The target is a SnoaL-like domain-containing protein from Actinomycetes.

Target sequence: MTITDIPTELHFEVELFYARQQHLLDGGDIPGFTAAFTEDAVFAVRPAALLTGRQAIGEAMSGLVARFAADGITRHHWFGMRHLTHTADGALRVVYYAMVSHTAADGSVTREPSSVVVDELVRAGDGGLLVASRTITPDTVPG

Starting binder, a nanobody numbered sequentially: EVQLVESGGGLVQAGGSLRLSCVASGIKSGIVLMAWYRQPPGNERDWVATIWGKTIQYADSVKGRFTVSRDNAKNTLYLQMNSLEPEDTATYYCWDWGLNIWGQGTLVTVSS

Co-folded model of the target and the binder:
């Protein structure tokens, strides 16, 4: 399986998928965000956290969204530099860079440290993309 | 400036208990996801436990002996360590996921 086998149309499909998913999360639509994962999806924040299943993912994200909303902090996820490959079992592996901006009520801006994210995407029965696994490794974590 | 400050470390006999605290200062908002790590002398930093919303996860080596809790009003994360063993000797660090920052650490020494 090589990276040169990815059609341009698939690249655009993947781009639209990520834009939709992250707009849902940043807009506070947790059910919409979690619907983009498989039922048994794995969500890992290396090295410290591992969630399994839509329910666990939704509960964790609901806590984050509620906390930042209560503090008047706007978060936007910035995903880029997506590198797509097919896996041997027919999934799509996506490696990308992620940053999250924080804008406070007074207009000041900070950010979370940059991360490398590895997703495995699979097809649902209707042909739509779903995240089967997401692994986030912040640049500040050795290894 | 945001800082994490660990405290509560010290010398304890095997079988004993300690409670570590991690106080977050300079944060405009509460703590959502944090973790405890430890670095034994001469070794790499190892994950101990994570709290994320209602989810608490422990390394196998500490399950049943260590308990994490959080006081959001005080921006404080706790690590209750019971049934301590000499292998638990390490510098213990807290880590905040949202800001990706570390504390300076607190030393725990467990003597036999």
């Amino acid at each position: 399986m090589t990276i040169t086998d990815i059609p341009t149309e698939l690249h655009f499909e993947v781009e639209l998928f990520y834009a939709r998913q992250q707009h849902l999360l940043d807009g506070g639509d947790i059910p919409g965000f979690t619907a983009a994962f498989t039922e048994d999806a794995v969500f890992a924040v290396r090295p410290a956290a591992l969630l399994t299943g839509r329910q666990a993912i939704g509960e964790a994200m609901s806590g984050l969204v509620a906390r930042f909303a209560a503090d008047g902090i706007t978060r936007h996820h910035w995903f880029g530099m997506r590198h797509l490959t097919h896996t041997a079992d027919g999934a799509l592996r996506v490696v990308y860079y992620a940053m999250v901006s924080h804008t406070a009520a007074d207009g000041s801006v900070t950010r979370e440290p940059s991360s490398v994210v590895v997703d495995e995407l699979v097809r649902a029965g209707d042909g739509g993309l779903l995240v089967a696994s997401r692994t986030i490794t912040p640049d500040t974590v050795p290894g | 400036e945001v800082q994490l400050v660990e405290s509560g470390g010290g010398l304890v006999q095997a079988g004993g208990s300690l409670r570590l605290s991690c106080v977050a200062s300079g944060i405009k908002s509460g703590i959502v996801l944090m973790a405890w790590y430890r670095q034994p002398p001469g070794n790499e930093r190892d994950w101990v436990a994570t709290i994320w919303g209602k989810t608490i996860q422990y390394a196998d080596s500490v399950k049943g002996r260590f308990t994490v809790s959080r006081d959001n009003a005080k921006n404080t994360l706790y690590l209750q360590m019971n049934s301590l063993e000499p292998e638990d000797t390490a510098t213990y660090y807290c880590w905040d996921w949202g800001l990706n920052i570390w504390g300076q650490g607190t030393l725990v020494t467990v003597s036999s």

All structures and binding outcomes described here are computed predictions rather than measurements.

## Trial 1: I27V/L33S

Both mutations lie in the binder's CDR1, where I27 grazes target R67 and L33 grazes target A49. Predicted affinity after I27V/L33S falls below that of the parent (the best design so far), which is retained. The pose shifts, with V27 still peripheral and S33 meeting target L64. A small polar side chain may suit this hydrophobic surface poorly.

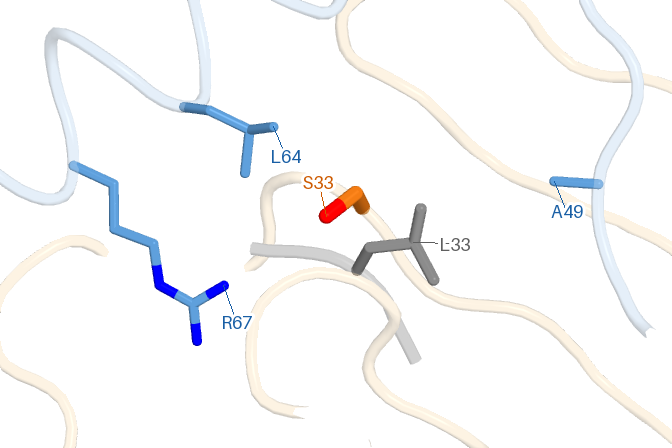
L33S near target A49, L64 and R67, with the old side chain gray, the new one orange and target residues blue. Throughout, dashed lines are the polar contacts of just the one model drawn; the text follows the consensus of the predictions, so the two can differ.

## Trial 2: W52F/G98P

W52 in CDR2 occupies a hydrophobic patch formed by target F43, V45, A49, L51, A60, M61 and L64, while G98 in CDR3 skims target E112. W52F/G98P is predicted to be highly favorable and becomes the parent. In a shifted pose, F52 keeps most of the patch and P98 meets target L64, F68 and E112. Proline plausibly adds nonpolar surface and stiffens the loop, although the mutations' contributions cannot be separated.

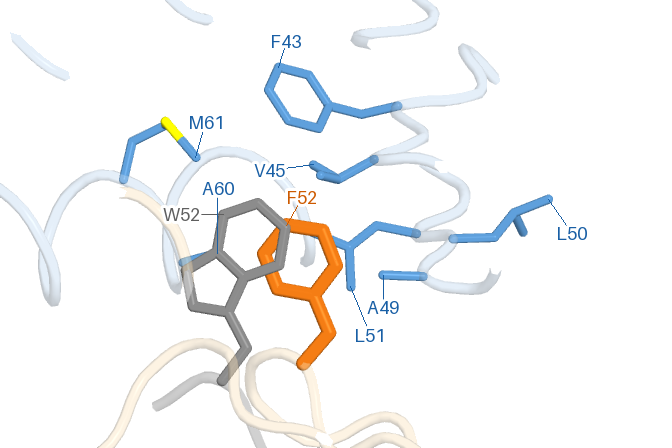
W52F among target F43, V45, A49, L51, A60 and M61.

## Trial 3: K28I/S29G

In CDR1, K28 rests against target A70, while S29 contacts target A66 and hydrogen-bonds to the backbone of target R67. The predicted binding outlook for K28I/S29G is positive, and both mutations are carried forward. I28 retains the A70 contact, and both new residues hydrogen-bond through their backbones to target D71. Glycine's flexibility may let the loop settle against this helix.

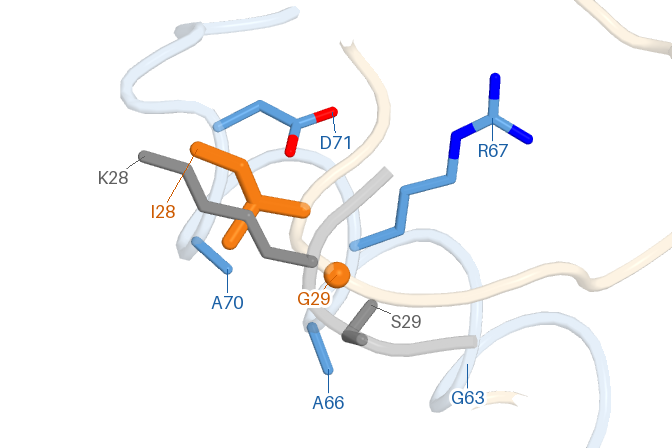
K28I/S29G beside target A66, R67, A70 and D71.

## Trial 4: I27V/I28L/W95L/D96Y

Binder I27 contacts target R67, and I28 engages target A70 and D71. In CDR3, W95 brushes target V45 and R46, and D96 forms a salt bridge with target R67. With these four mutations, the binder is expected to bind much less strongly, so the parent stays. The pose moves, V27 disengages, L28 relocates to target I73 and L95 meets target P47 and A48. Neutral Y96 cannot maintain the salt bridge, one plausible cause among several.

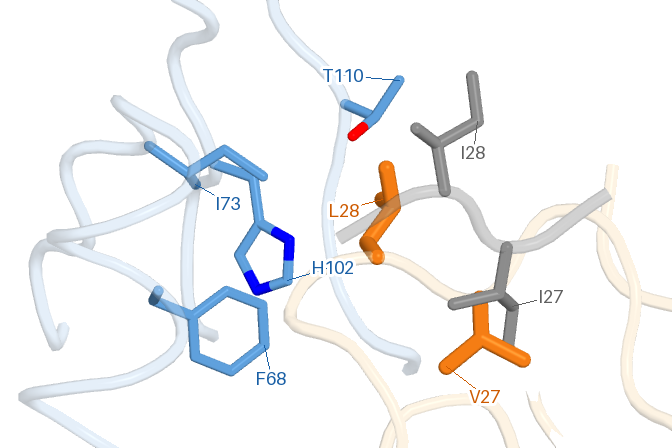
I27V/I28L near target F68, I73, H102 and T110, with the old binder laid onto the new pose.

## Trial 5: G30E/F52W

Here G30E/F52W is examined: binder G30 lies at the edge of target R67, and F52 sits in the hydrophobic patch. Modelled binding is diminished, and the parent is kept. E30 gains no salt bridge with R67. W52 preserves the patch contacts and adds target L50, but binder K54 loses its salt bridge with target E59. The bulkier ring may fit less comfortably, though the contacts do not settle the cause.

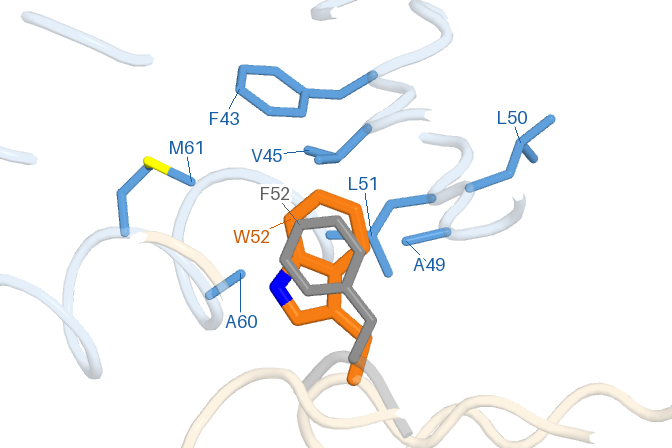
F52W among target F43, V45, A49, L50, L51 and A60.

## Trial 6: G26N/Q57R

G26 in CDR1 skims target D71, and Q57 in CDR2 hydrogen-bonds to the backbone of target L50. If G26N/Q57R is applied, predicted binding stays essentially flat, and neither mutation is adopted. N26 makes no lasting contact, while R57 bonds to the backbone of target A48. Exchanging one hydrogen bond for another along the same strand may explain the even result.

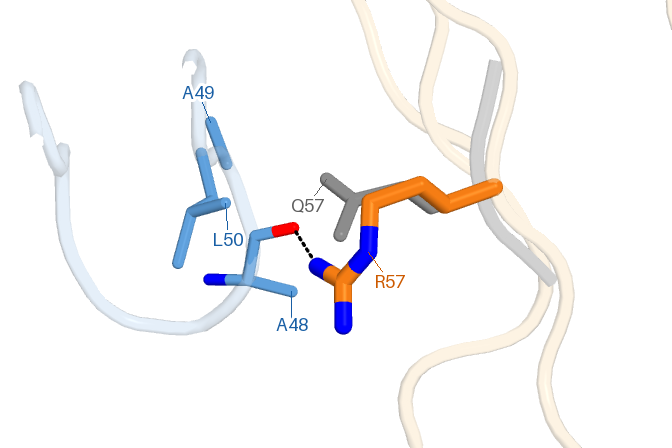
Q57R beside target A48, A49 and L50.

## Trial 7: V32T/K54A/Q57T/D96E

Binder V32, in CDR1, lies against target A60, G63 and L64. Binder K54 (CDR2) and D96 pair with target E59 and R67, respectively, and Q57 bonds to target L50. Computed affinity after these mutations stands below that of the unchanged parent. E96 keeps its salt bridge, but T32 retains only L64, A54 disengages and T57 forms no hydrogen bond. These losses probably add up.

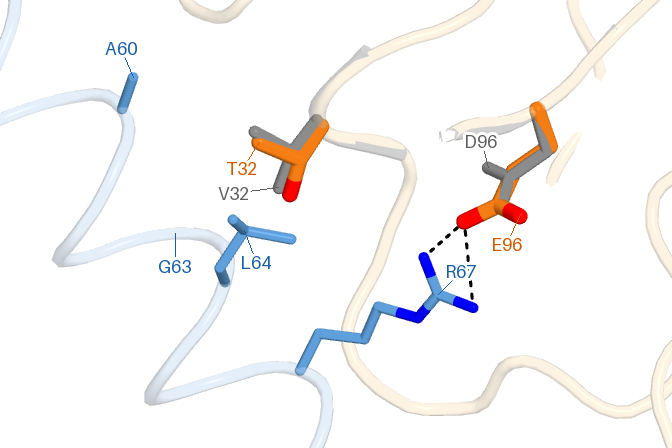
V32T/D96E beside target A60, G63, L64 and R67.

## Trial 8: F52Y/D96E

Binder F52 occupies the hydrophobic patch, and D96 pairs with target R67. F52Y/D96E is predicted to be highly unfavorable and is set aside. E96 again preserves the salt bridge, whereas Y52 reaches only target L51 and A56, and the bridge from binder K54 to target E59 breaks. Burying a hydroxyl without a partner is costly, which may drive the ring from the patch.

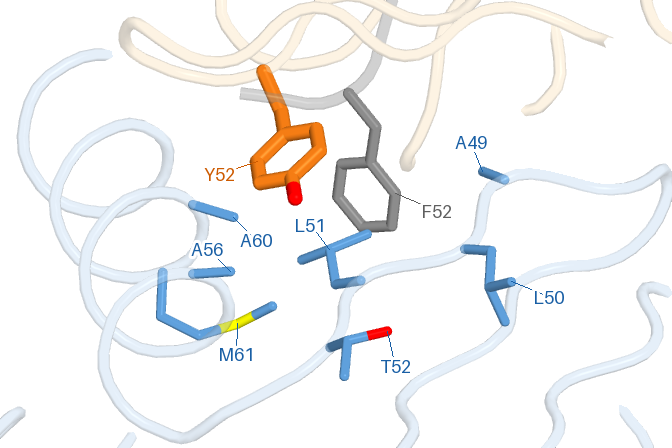
F52Y near target A49, L51, A56, A60 and M61.

## Trial 9: V32K/L33I/T55D/P98R

Binder V32 contacts the target helix around G63, and L33 contacts target V45 and A49. T55 in CDR2 brushes target L50 and L51, while P98 meets target L64, F68 and E112. The predicted outlook for this combination is strongly negative, and the parent remains. No reliable pose emerges, so new contacts cannot be assigned. Introducing three charges beside largely nonpolar surfaces is a possible cause.

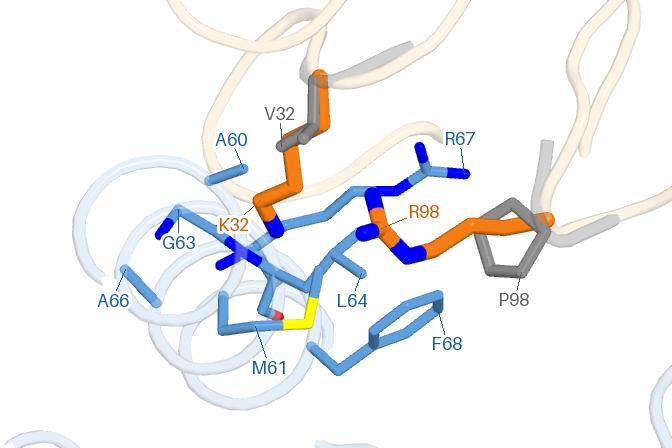
V32K/P98R near target A60, L64, R67 and F68, with the variant laid onto the parent's pose.

## Trial 10: W97E/P98R

In CDR3, W97 covers target V45, L64 and I136, next to P98 on target L64, F68 and E112. Edited by W97E/P98R, the binder is expected to bind less strongly, leaving the parent in place. R98 gains a salt bridge with E112 but approaches the like-charged target R75, and E97 keeps only V45. Lost hydrophobic contact and repulsion probably outweigh the new ion pair.

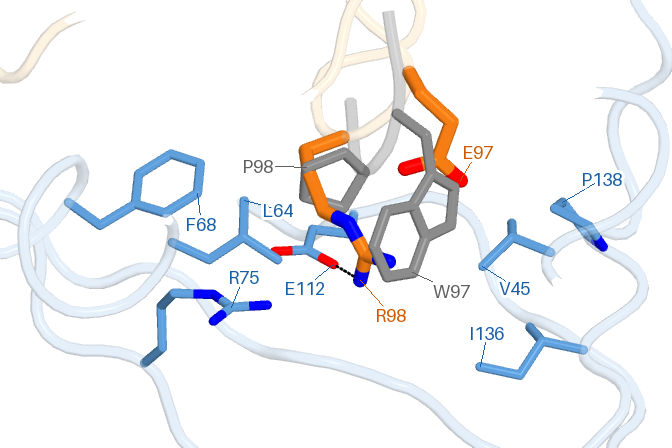
W97E/P98R among target V45, L64, F68, R75, E112 and I136.

## Trial 11: F52M/N100L

This trial examines F52M/N100L, with binder F52 in the hydrophobic patch and CDR3 residue N100 against target P113. Predicted binding is reduced, and the parent is retained. L100 adds target P138, but M52 touches only target L50 and L51. A flexible chain seems to fill the patch less well than a flat ring.

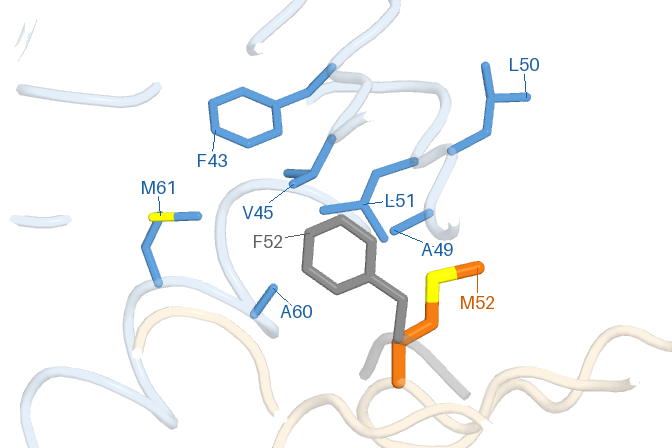
F52M near target F43, V45, A49, L50, L51 and A60.

## Trial 12: L33I/Q57L

Binder L33 contacts target V45 and A49, and Q57 bonds to the backbone of target L50. When L33I/Q57L is applied, modelled binding holds about steady, and the parent is unchanged. I33 switches to target L64, while L57 gives up the hydrogen bond and binder K54 its salt bridge. New contacts, including binder T55 with target L51, may compensate, suggesting that neither polar interaction is indispensable.

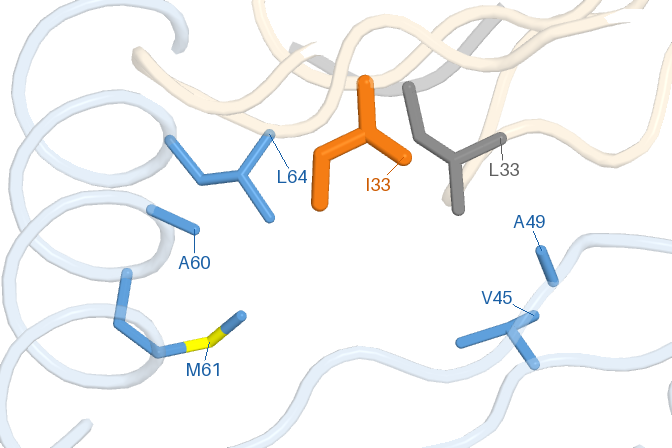
L33I near target V45, A49 and L64.

## Trial 13: L33F/Q57N/W97Y/N100D

Binder L33 and W97 both touch target V45, with L33 also reaching target A49 and W97 reaching target L64 and I136. Binder Q57 bonds to target L50, and N100 meets target P113. Predicted affinity after these mutations exceeds that of the parent, and all four are carried forward.

F33 and D100 preserve their predecessors' contacts, and Y97 lies on target V45 and P138. N57 keeps the hydrogen bond while nestling against target A49 and L50, and binder T50 regains an earlier bond to the backbone of target A48. A closer fit along this strand may account for the gain, but no mutation is tested alone.

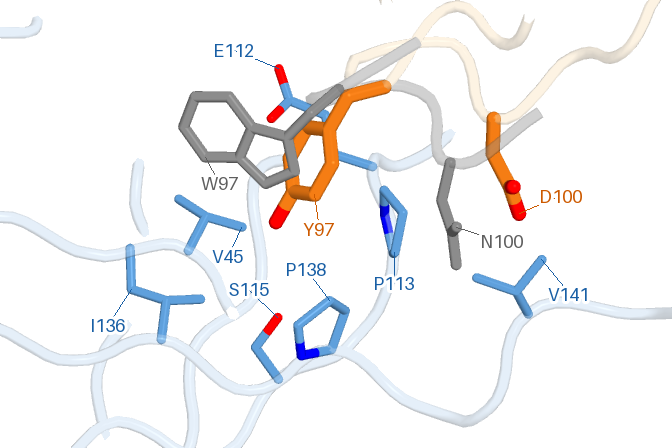
W97Y/N100D near target V45, P113, I136 and P138.

## Trial 14: G30W/D96R

Binder G30 grazes target R67, with which D96 forms a salt bridge. G30W/D96R is predicted to be very unfavorable and is not adopted. The variant cannot be placed reliably on the target. Arginine would presumably turn attraction to R67 into repulsion, and tryptophan may crowd the helix.

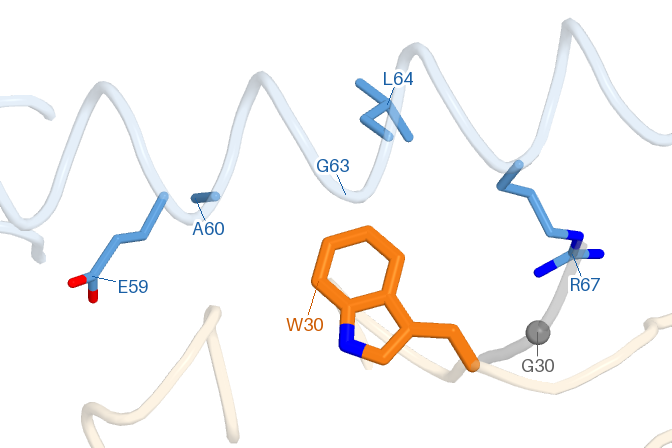
G30W near target E59, A60, G63, L64 and R67.

## Trial 15: I28M/V32L

Binder I28 engages target A70 and D71, and V32 sits against target G63, L64 and R67. The computed outlook for I28M/V32L is sharply negative, so the parent stands. M28 maintains its predecessor's contacts, but L32 keeps only G63, and binder G29 loses its hydrogen bond to D71. The longer leucine may push CDR1 away from the helix.

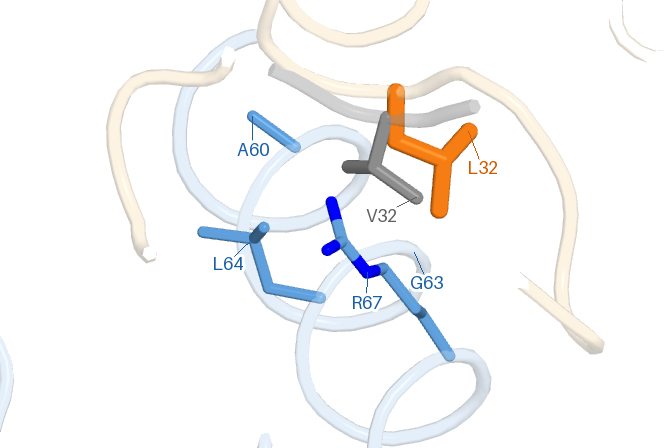
V32L beside target A60, G63, L64 and R67.

## Final design and target preferences

The best design comes from trial 13 and combines K28I/S29G/L33F/W52F/Q57N/W97Y/G98P/N100D. It has a confidently modelled interface and is predicted to bind far more strongly than the starting nanobody.

Final sequence: EVQLVESGGGLVQAGGSLRLSCVASGIIGGIVFMAWYRQPPGNERDWVATIFGKTINYADSVKGRFTVSRDNAKNTLYLQMNSLEPEDTATYYCWDYPLDIWGQGTLVTVSS

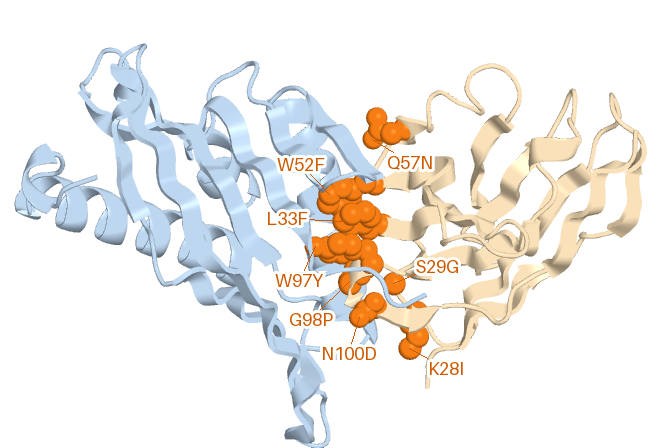
The final complex, with the target pale blue, the binder pale orange and side chains that differ from the start shown as orange spheres.

Because every trial combines mutations, preferences at individual positions are inferences. The predictions favor a hydrophobic center: phenylalanine at binder position 52 against target F43, A49, L51, A60, M61 and L64, aromatic rings at 33 and 97 over target V45, and proline at 98 beside target F68. Along the target helix, they favor compact valine at 32, isoleucine and glycine at 28 and 29 with backbone bonds to target D71, and aspartate at 96 opposite target R67. Binder T50 and N57 hydrogen-bond to the target strand at A48 and L50, although position 57 appears tolerant.

The predictions argue against tyrosine, methionine or tryptophan at 52, longer or polar residues at 32, charged replacements at 97 and 98, and removing the negative charge at 96.